The binder covers a largely helical surface of the regulatory protein RecX from Xanthomonas campestris pv. campestris, where leucine, valine and tryptophan side chains lie among charged residues, many of them arginines. The starting design is a 65-residue minibinder that meets this surface with its second and third helices and its tail.

Target sequence: MSEQAPAPKRGRRFKEQTPVQRALGLLVRREHSKKELNRKLQARGIEPEAAQAAVERLAGEGWQDDVRFAASVVRNRASSGYGPLHIRAELGTHGLDSDAVSAAMATFEGDWTENALDLIRRRFGEDGPVDLAQRRKAADLLARRGFDGNSIRLATRFDLED

Starting binder: VSERIFRELLRKIKKAKSPEEIARLAEEAVEVLLKMPLTPEEMREYGKELFKDLREQGYEVDDED

This is the structural model for those sequences.
């Protein structure tokens, strides 16, 4: 079956979503920071002033919210095997100040060491790393994922040997 | 009441034949949606419904990064 219609002329109405429509389409898939939303709109060719206006309107109406975004990042990254050092750094790239980052990190209700253990079981098996070489690799992985030293030691049993 | 208006607009979008009509209905649906008193979860559910119907009418929908 052919496409419903040939490509429409370069009229704005049906070919181009408005900046608000484009931003809304992104927000319905997941939370976005103001910075990220502005960047994505401009990457689509929207003029900076128009992008900012759309983002500010959606923020004013509660559809965009940096606080809600930050909490969603913490939740999503924690469940994906990232530690608190990584998450703090990621939130900082979105223009959130240290108070906002700390508030978002406080929404985490789990145990970072248990998250590190879960990652290690997934990568090395339920029994974990079985020798010193594997324990070193596990510790390096957790460090790259942004877990702190205490979580690394407990999850890899490095503290048993130092 | 606003939910009924929004749903009627979605039905019109599904039946619309011209790109101009779809664009007009989409703008109207967005205006209604933004004024509805929704929780963040409801925002995502109603918004997803709108963009699903728009995609079925040939609108491009941005992928999530």
């Amino acid at each position: 079956m052919s496409e419903q219609a040939p490509a429409p002329k370069r009229g704005r109405r049906f070919k181009e979503q408005t900046p608000v429509q484009r931003a809304l389409g992104l927000l319905v898939r997941r939370e976005h920071s103001k910075k990220e939303l502005n960047r994505k709109l401009q990457a689509r060719g929207i003029e900076p002033e128009a992008a900012q206006a759309a983002v500010e309107r959606l923020a004013g109406e509660g559809w965009q919210d940096d606080v809600r975004f930050a909490a969603s990042v913490v939740r999503n990254r924690a469940s994906s095997g990232y530690g608190p050092l990584h998450i703090r750094a990621e939130l900082g790239t979105h223009g959130l100040d240290s108070d906002a980052v700390s508030a978002a990190m406080a929404t985490f209700e789990g145990d970072w060491t248990e998250n590190a253990l879960d990652l290690i079981r997934r990568r090395f098996g339920e029994d974990g790393p079985v020798d010193l070489a594997q324990r070193r690799k596990a510790a390096d992985l957790l460090a790259r994922r942004g877990f702190d030293g205490n979580s690394i030691r407990l999850a890899t049993r490095f503290d048993l040997e130092d | 009441v606003s939910e009924r208006i929004f749903r009627e607009l979605l039905r019109k979008i599904k039946k619309a034949k011209s790109p101009e009509e779809i664009a007009r209905l989409a703008e109207e649906a967005v205006e209604v949606l933004l004024k509805m008193p929704l929780t963040p979860e409801e925002m995502r559910e109603y918004g997803k419904e709108l963009f699903k119907d728009l995609r079925e009418q040939g609108y491009e929908v941005d992928d999530e990064d």

Every structure and change in binding described here is computed, not measured. Each step mutates the running best, which at first is the starting design. Mutations are always in the binder, and RecX residues are marked "target".

Q: Would M43→R/L50→Y/D63→T be considered an affinity-maturing change?

A: Yes, predicted affinity improves, and this becomes the running best. On helix 3, R43 keeps methionine's packing against target G62 and W63 and adds hydrogen bonds to the backbone of target E61 and G62, despite the like charge of target R68 nearby. Y50 hydrogen-bonds to target Q21, where leucine had no lasting contact, and the tail's T63 gives up a faint touch on target R29. The new hydrogen bonds may help, but no mutation is tested alone.

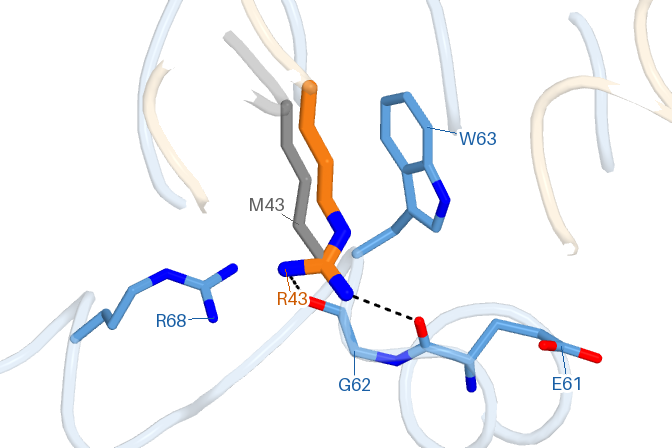
M43→R is shown with the old side chain in gray, the new in orange, and target E61, G62, W63 and R68 in blue. Dashes in these pictures mark polar contacts in a single prediction; only those that persist from model to model count as bonds in the text.

Q: Would L34→I/G47→F/E64→Q likely compromise the binder's hold on the target?

A: Yes, the predicted hold is far weaker, and the variant is dropped. I34 on helix 2 keeps leucine's contacts, and Q64 keeps a backbone hydrogen bond to target R44. On helix 3, glycine only grazed target V28, whereas F47 presses on target L24 and V28. The binder shifts, parting Y50 from target Q21 and F51 from target L24, which suggests the ring is too bulky here.

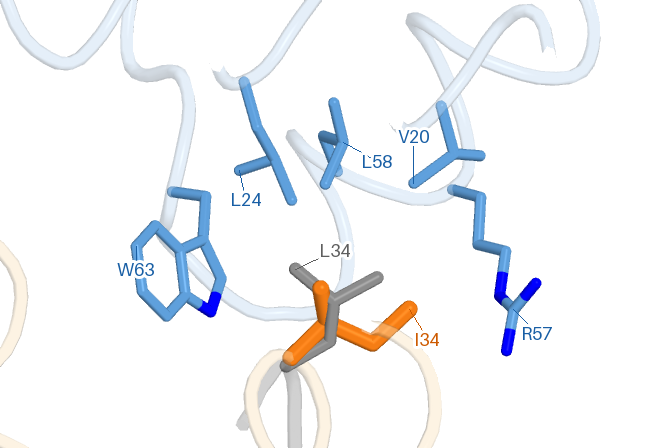
L34→I is shown with target V20, L24, R57, L58 and W63.

Q: How is the thermodynamic favourability of binding affected by L33→M/L38→M/V61→Y?

A: It is predicted to fall sharply, so the running best stays. M33 rests on target W63 as leucine did, M38 in the following loop engages it more fully, and Y61 reaches target R10 from a previously idle tail position. However, the binder moves, losing L34's backbone hydrogen bond to target W63 and D62's salt bridge to target R22. These losses may outweigh the added packing.

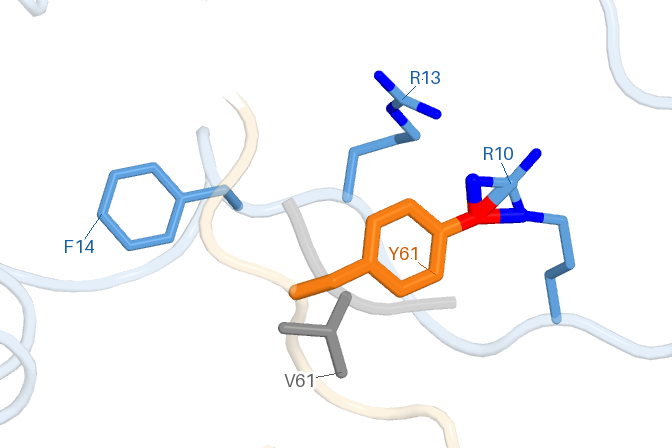
V61→Y is shown with target R10, R13 and F14.

Q: Where does E31→D/E56→D/Y59→M stand relative to the running best?

A: Slightly ahead in predicted binding, so it is carried forward. The shorter D31 on helix 2 preserves the salt bridge to target R57, and position 56 still has no steady partner. In the tail, M59 lies against target Q17, where tyrosine lay against target R13. Extra packing by L34 and Y50 may contribute to the small gain.

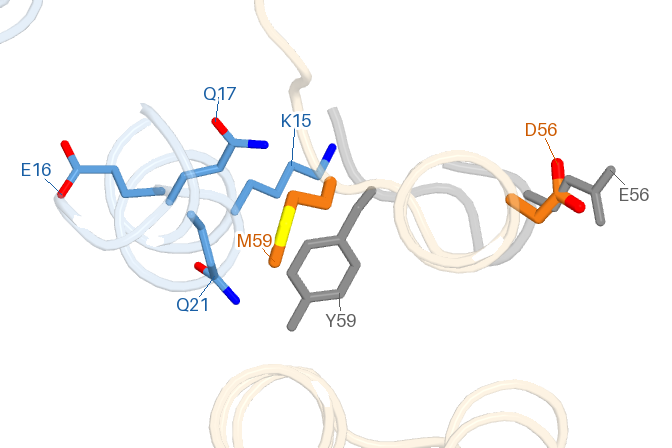
Y59→M/E56→D is shown with target K15, E16, Q17 and Q21, the old binder overlaid on the new pose.

Q: Is binding stronger or weaker with R43→Y/R44→E/V61→Q?

A: Far weaker, by prediction, and the mutations are discarded. The variant cannot be placed reliably, so its contacts are unknown. Previously, R43 bonded to the target backbone, binder R44 formed a salt bridge with target E31, and V61 brushed target Q17. Reversing the charge at 44 could turn attraction into repulsion, though the tyrosine may also be responsible.

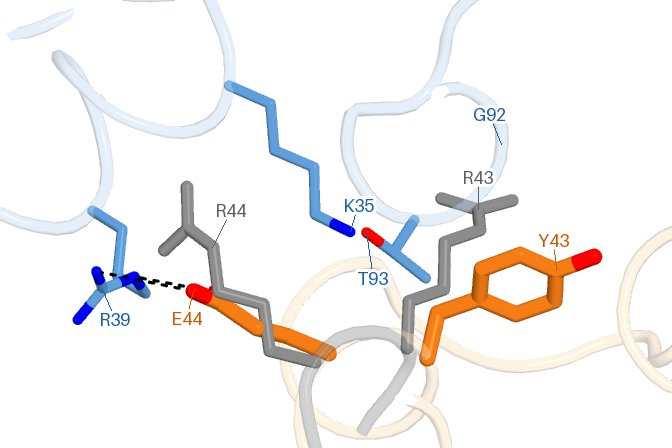
R43→Y/R44→E is shown with target K35, R39, G92 and T93, the old binder overlaid on the new pose.

Q: What is I5→R/P40→V/E64→T likely to do to binding?

A: It is expected to enhance it slightly, giving a new running best. Position 5 on helix 1 makes no steady contact either way, and V40 on helix 3 meets target R68 as proline did. T64 trades a salt bridge with target R44 for a glancing touch, while T63 settles against target G25. These contacts do not clearly explain the gain.

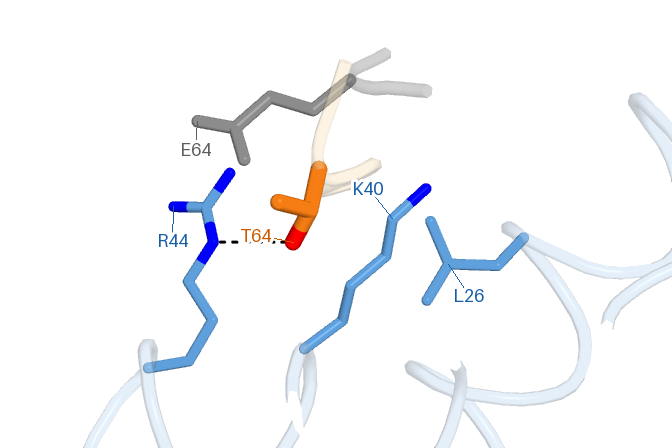
E64→T is shown with target L26, K40 and R44.

Q: Would L34→I/K35→A/E60→K count as affinity maturation?

A: No, predicted affinity stays about flat, and the running best is unchanged. I34 still sits on target L58 and W63, suggesting that a similar hydrophobic side chain can serve. A35 loses the salt bridge to target E61, and K60 leaves target F14 and Q17 for the like-charged target R12. Those losses may be cheap, or offset by V30's new packing on target V20 and Q21.

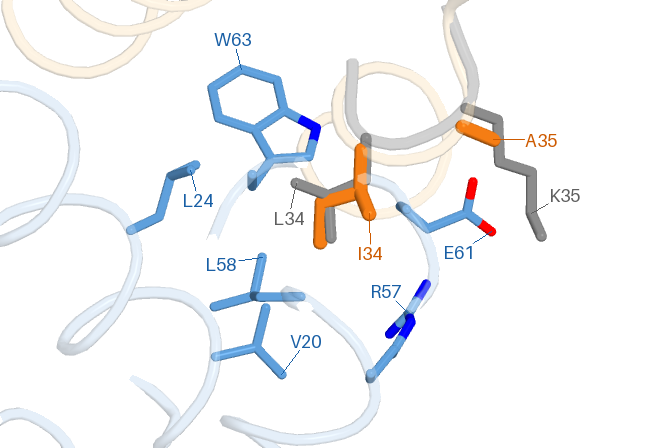
L34→I/K35→A is shown with target L24, R57, L58, E61 and W63.

Q: Is P19→Q/K35→Q/E60→Y likely to loosen the binder's hold?

A: Unlikely; the modelled hold is about the same, and nothing is carried forward. Position 19 on helix 2 moves from target R12 to target F14, and Y60 hydrogen-bonds to target R29 in place of glutamate's contacts. Q35 forfeits the salt bridge to target E61, which again looks dispensable.

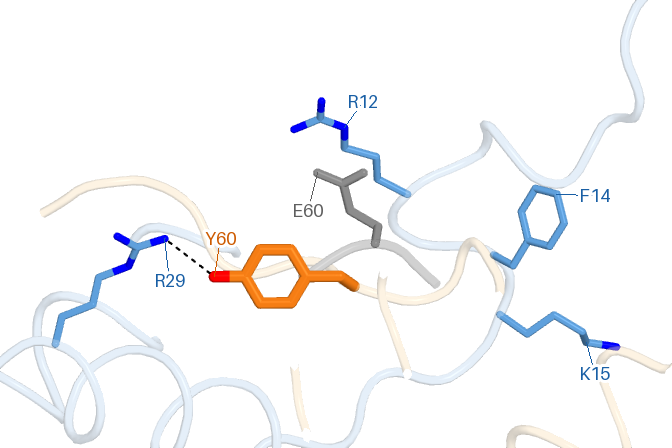
E60→Y is shown with target R12, F14, K15 and R29.

Q: How does P19→E/A26→Q/R44→L affect the favourability of binding?

A: It is essentially unaffected in the prediction, so the running best stands. E19 forms a salt bridge with target R13, and Q26 reaches target F14, where alanine only skimmed target Q21. L44 leans on target V28 but cannot make arginine's hydrogen bonds to the backbone of target V28 and R29, and Y50 loses its hydrogen bond too. Gains and losses may cancel.

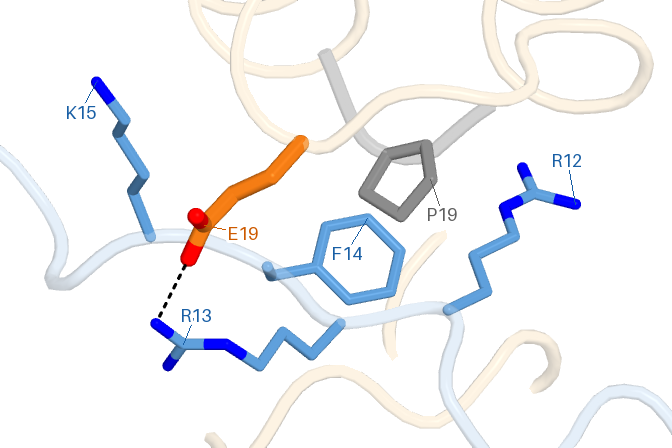
P19→E is shown with target R12, R13, F14 and K15.

Q: Where does L34→I/K35→P/R43→K place against the running best?

A: Far behind in predicted binding, with no trustworthy placement, and it is set aside. I34 and loss of the K35 salt bridge were tolerated earlier, so suspicion falls elsewhere. Proline may distort helix 2 beside the residues that meet target W63, and lysine may not reproduce R43's hydrogen bonds to the target backbone.

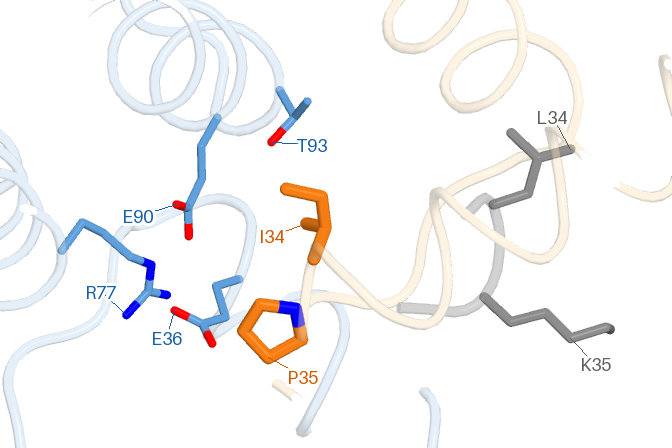
L34→I/K35→P is shown with target E36, R77, E90 and T93, the old binder overlaid on the new pose.

Q: Which word fits binding after G47→A/D62→E/T64→E: stronger or weaker?

A: Weaker, as computed, so it is not kept. The tail gains salt bridges, from E62 to target R22 and from E64 to target R30 and K40. Yet A47 now touches target W63, while L38 loses that residue and R43 loses target G62. Even a methyl group at 47 may disturb the fit more than the tail can repay.

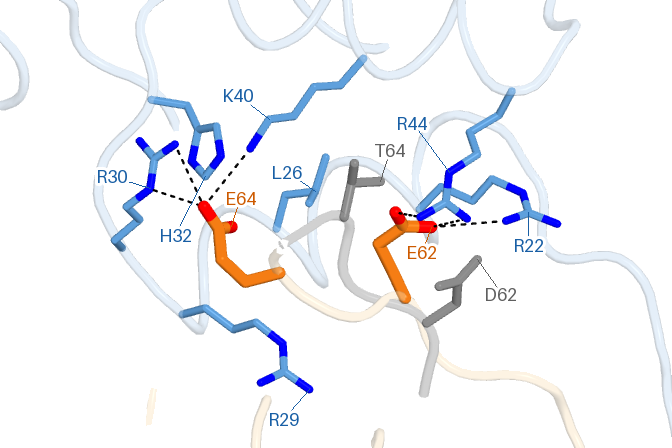
D62→E/T64→E is shown with target R22, R29, R30, K40 and R44.

Q: What would R43→M/Q57→N/T64→S probably do to binding?

A: Next to nothing is predicted, and the running best remains. M43 packs against target G62 and W63 without arginine's hydrogen bonds, but also without a positive charge near target R68. N57 loses a marginal touch on target R12, and S64 hydrogen-bonds to target R44. Arginine at 43 thus seems replaceable, a caution against crediting it alone for the first step.

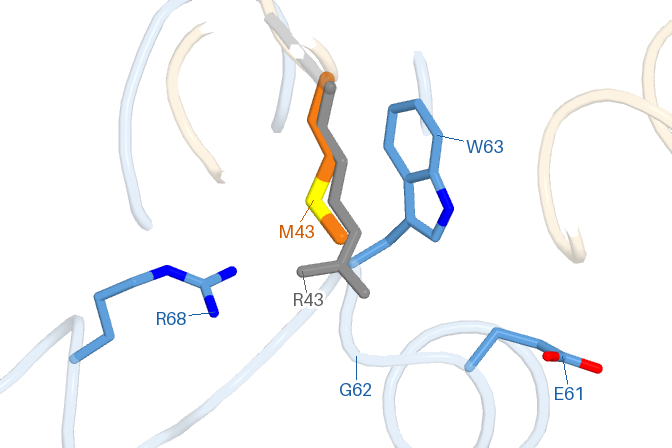
R43→M is shown with target E61, G62, W63 and R68.

Q: Would R43→H/K48→F/T64→Y mature affinity?

A: No, predicted affinity erodes severely, and the variant is dropped. Rings replace the flexible R43, which lay on target G62 and W63, the flexible K48, which lay on target V28, and the lightly engaged T64. They may fit poorly, but without a dependable structure the cause stays open.

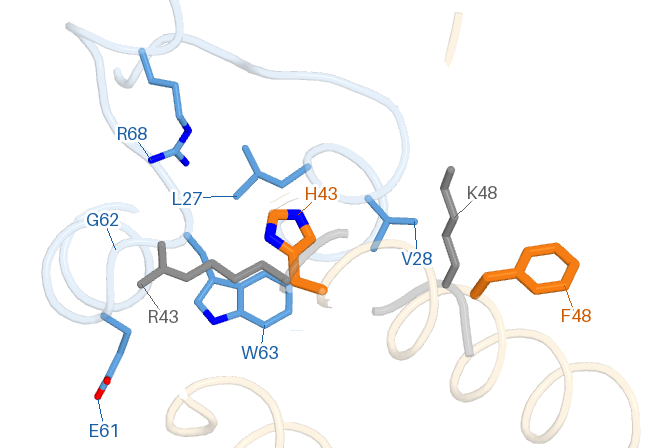
R43→H/K48→F is shown with target V28, E61, G62, W63 and R68.

Q: Would E27→S/L34→K/D62→N compromise the hold on the target?

A: Yes, greatly, according to the prediction, so the running best stays. No convincing bound arrangement emerges. Before, E27 rested on target T18, L34 nestled among target L24, R57, L58 and W63, and D62 paired with target R44. A positive charge in L34's mostly hydrophobic site is a plausible cause, though neutralising D62 could add to it.

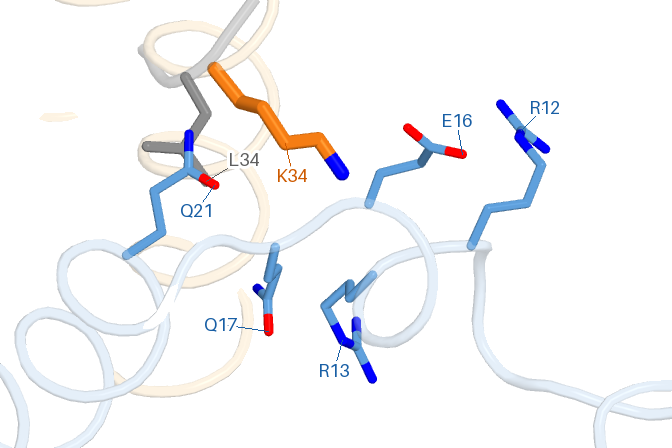
L34→K is shown with target R12, R13, E16, Q17 and Q21, the old binder overlaid on the new pose.

Q: What happens to the favourability of binding with R43→L/G47→A/E60→T?

A: It goes down in the model, and the mutations are not retained. L43 keeps target W63 but lacks arginine's hydrogen bonds, and both it and A47 now meet target L24. T60 keeps target F14 but loses target Q17, while L33 comes away from target W63. Enlarging G47 again accompanies a setback, although never in isolation.

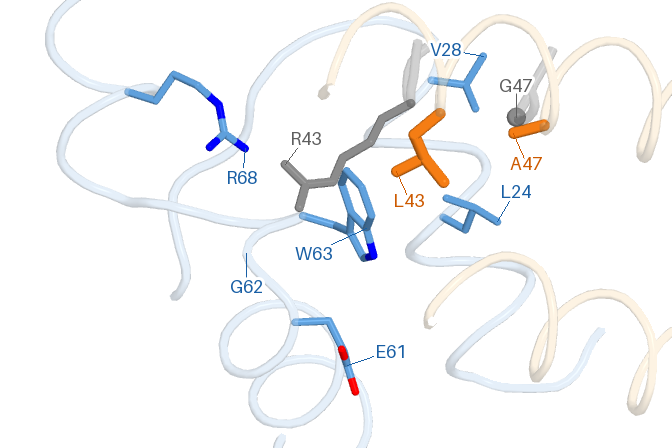
R43→L/G47→A is shown with target L24, V28, G62 and W63.

Q: How does P19→Q/K48→Y/F51→M compare with the running best?

A: It is about level in predicted binding and is not adopted. Q19 exchanges target R12 for target R13 and K15. On helix 3, Y48 only skims target V28, and M51 keeps target L24 and G25 but loses target V28. New packing by Y50 on target Q21 and L24 may compensate.

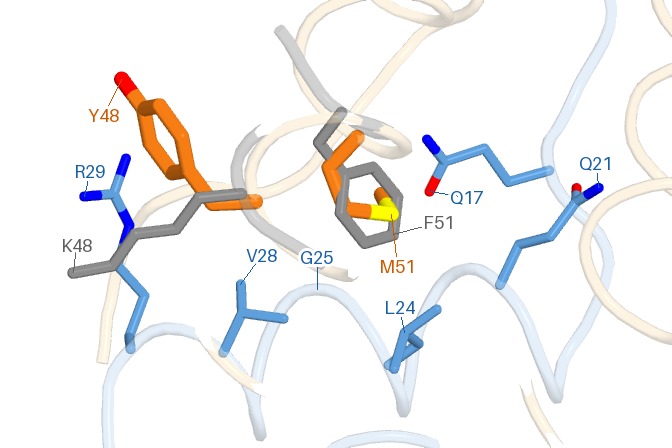
F51→M/K48→Y is shown with target Q21, L24, G25, V28 and R29.

The best design overall comes from the sixth step and carries I5→R/E31→D/P40→V/M43→R/L50→Y/E56→D/Y59→M/D63→T/E64→T. It is predicted to bind far better than the start, with a confidently modelled interface.

Final binder: VSERRFRELLRKIKKAKSPEEIARLAEEAVDVLLKMPLTVEERREYGKEYFKDLRDQGMEVDTTD

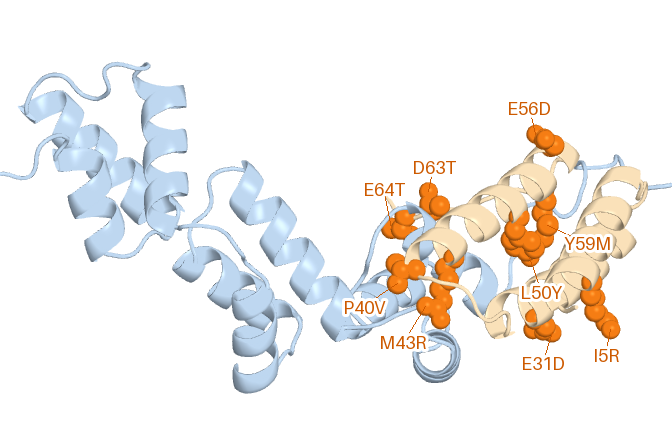
The final complex is shown with the target in pale blue, the binder in pale orange, and side chains that differ from the start as orange spheres.

The predictions favour a binder that covers target L24, V28, L58 and W63 with hydrophobic side chains. Binder L33, L34 and L38 gather around target W63, and F51 covers target L24, G25 and V28, with isoleucine tolerated at 34 and methionine at 51. Position 43 suits arginine or methionine lying along target G62 and W63, and 47 does best as glycine. Around this core, the favoured design has tyrosine at 50 for target Q21 and acids at 31 and 62 for target R57 and R44. Positions 19 and 60 accept varied side chains, and extra salt bridges in the tail do not guarantee a gain.

Because the mutations come in groups, the warnings are inferences. The predictions argue against any side chain at 47, lysine at 34, proline at 35, glutamate at 44, and tyrosine, histidine, lysine or leucine at 43.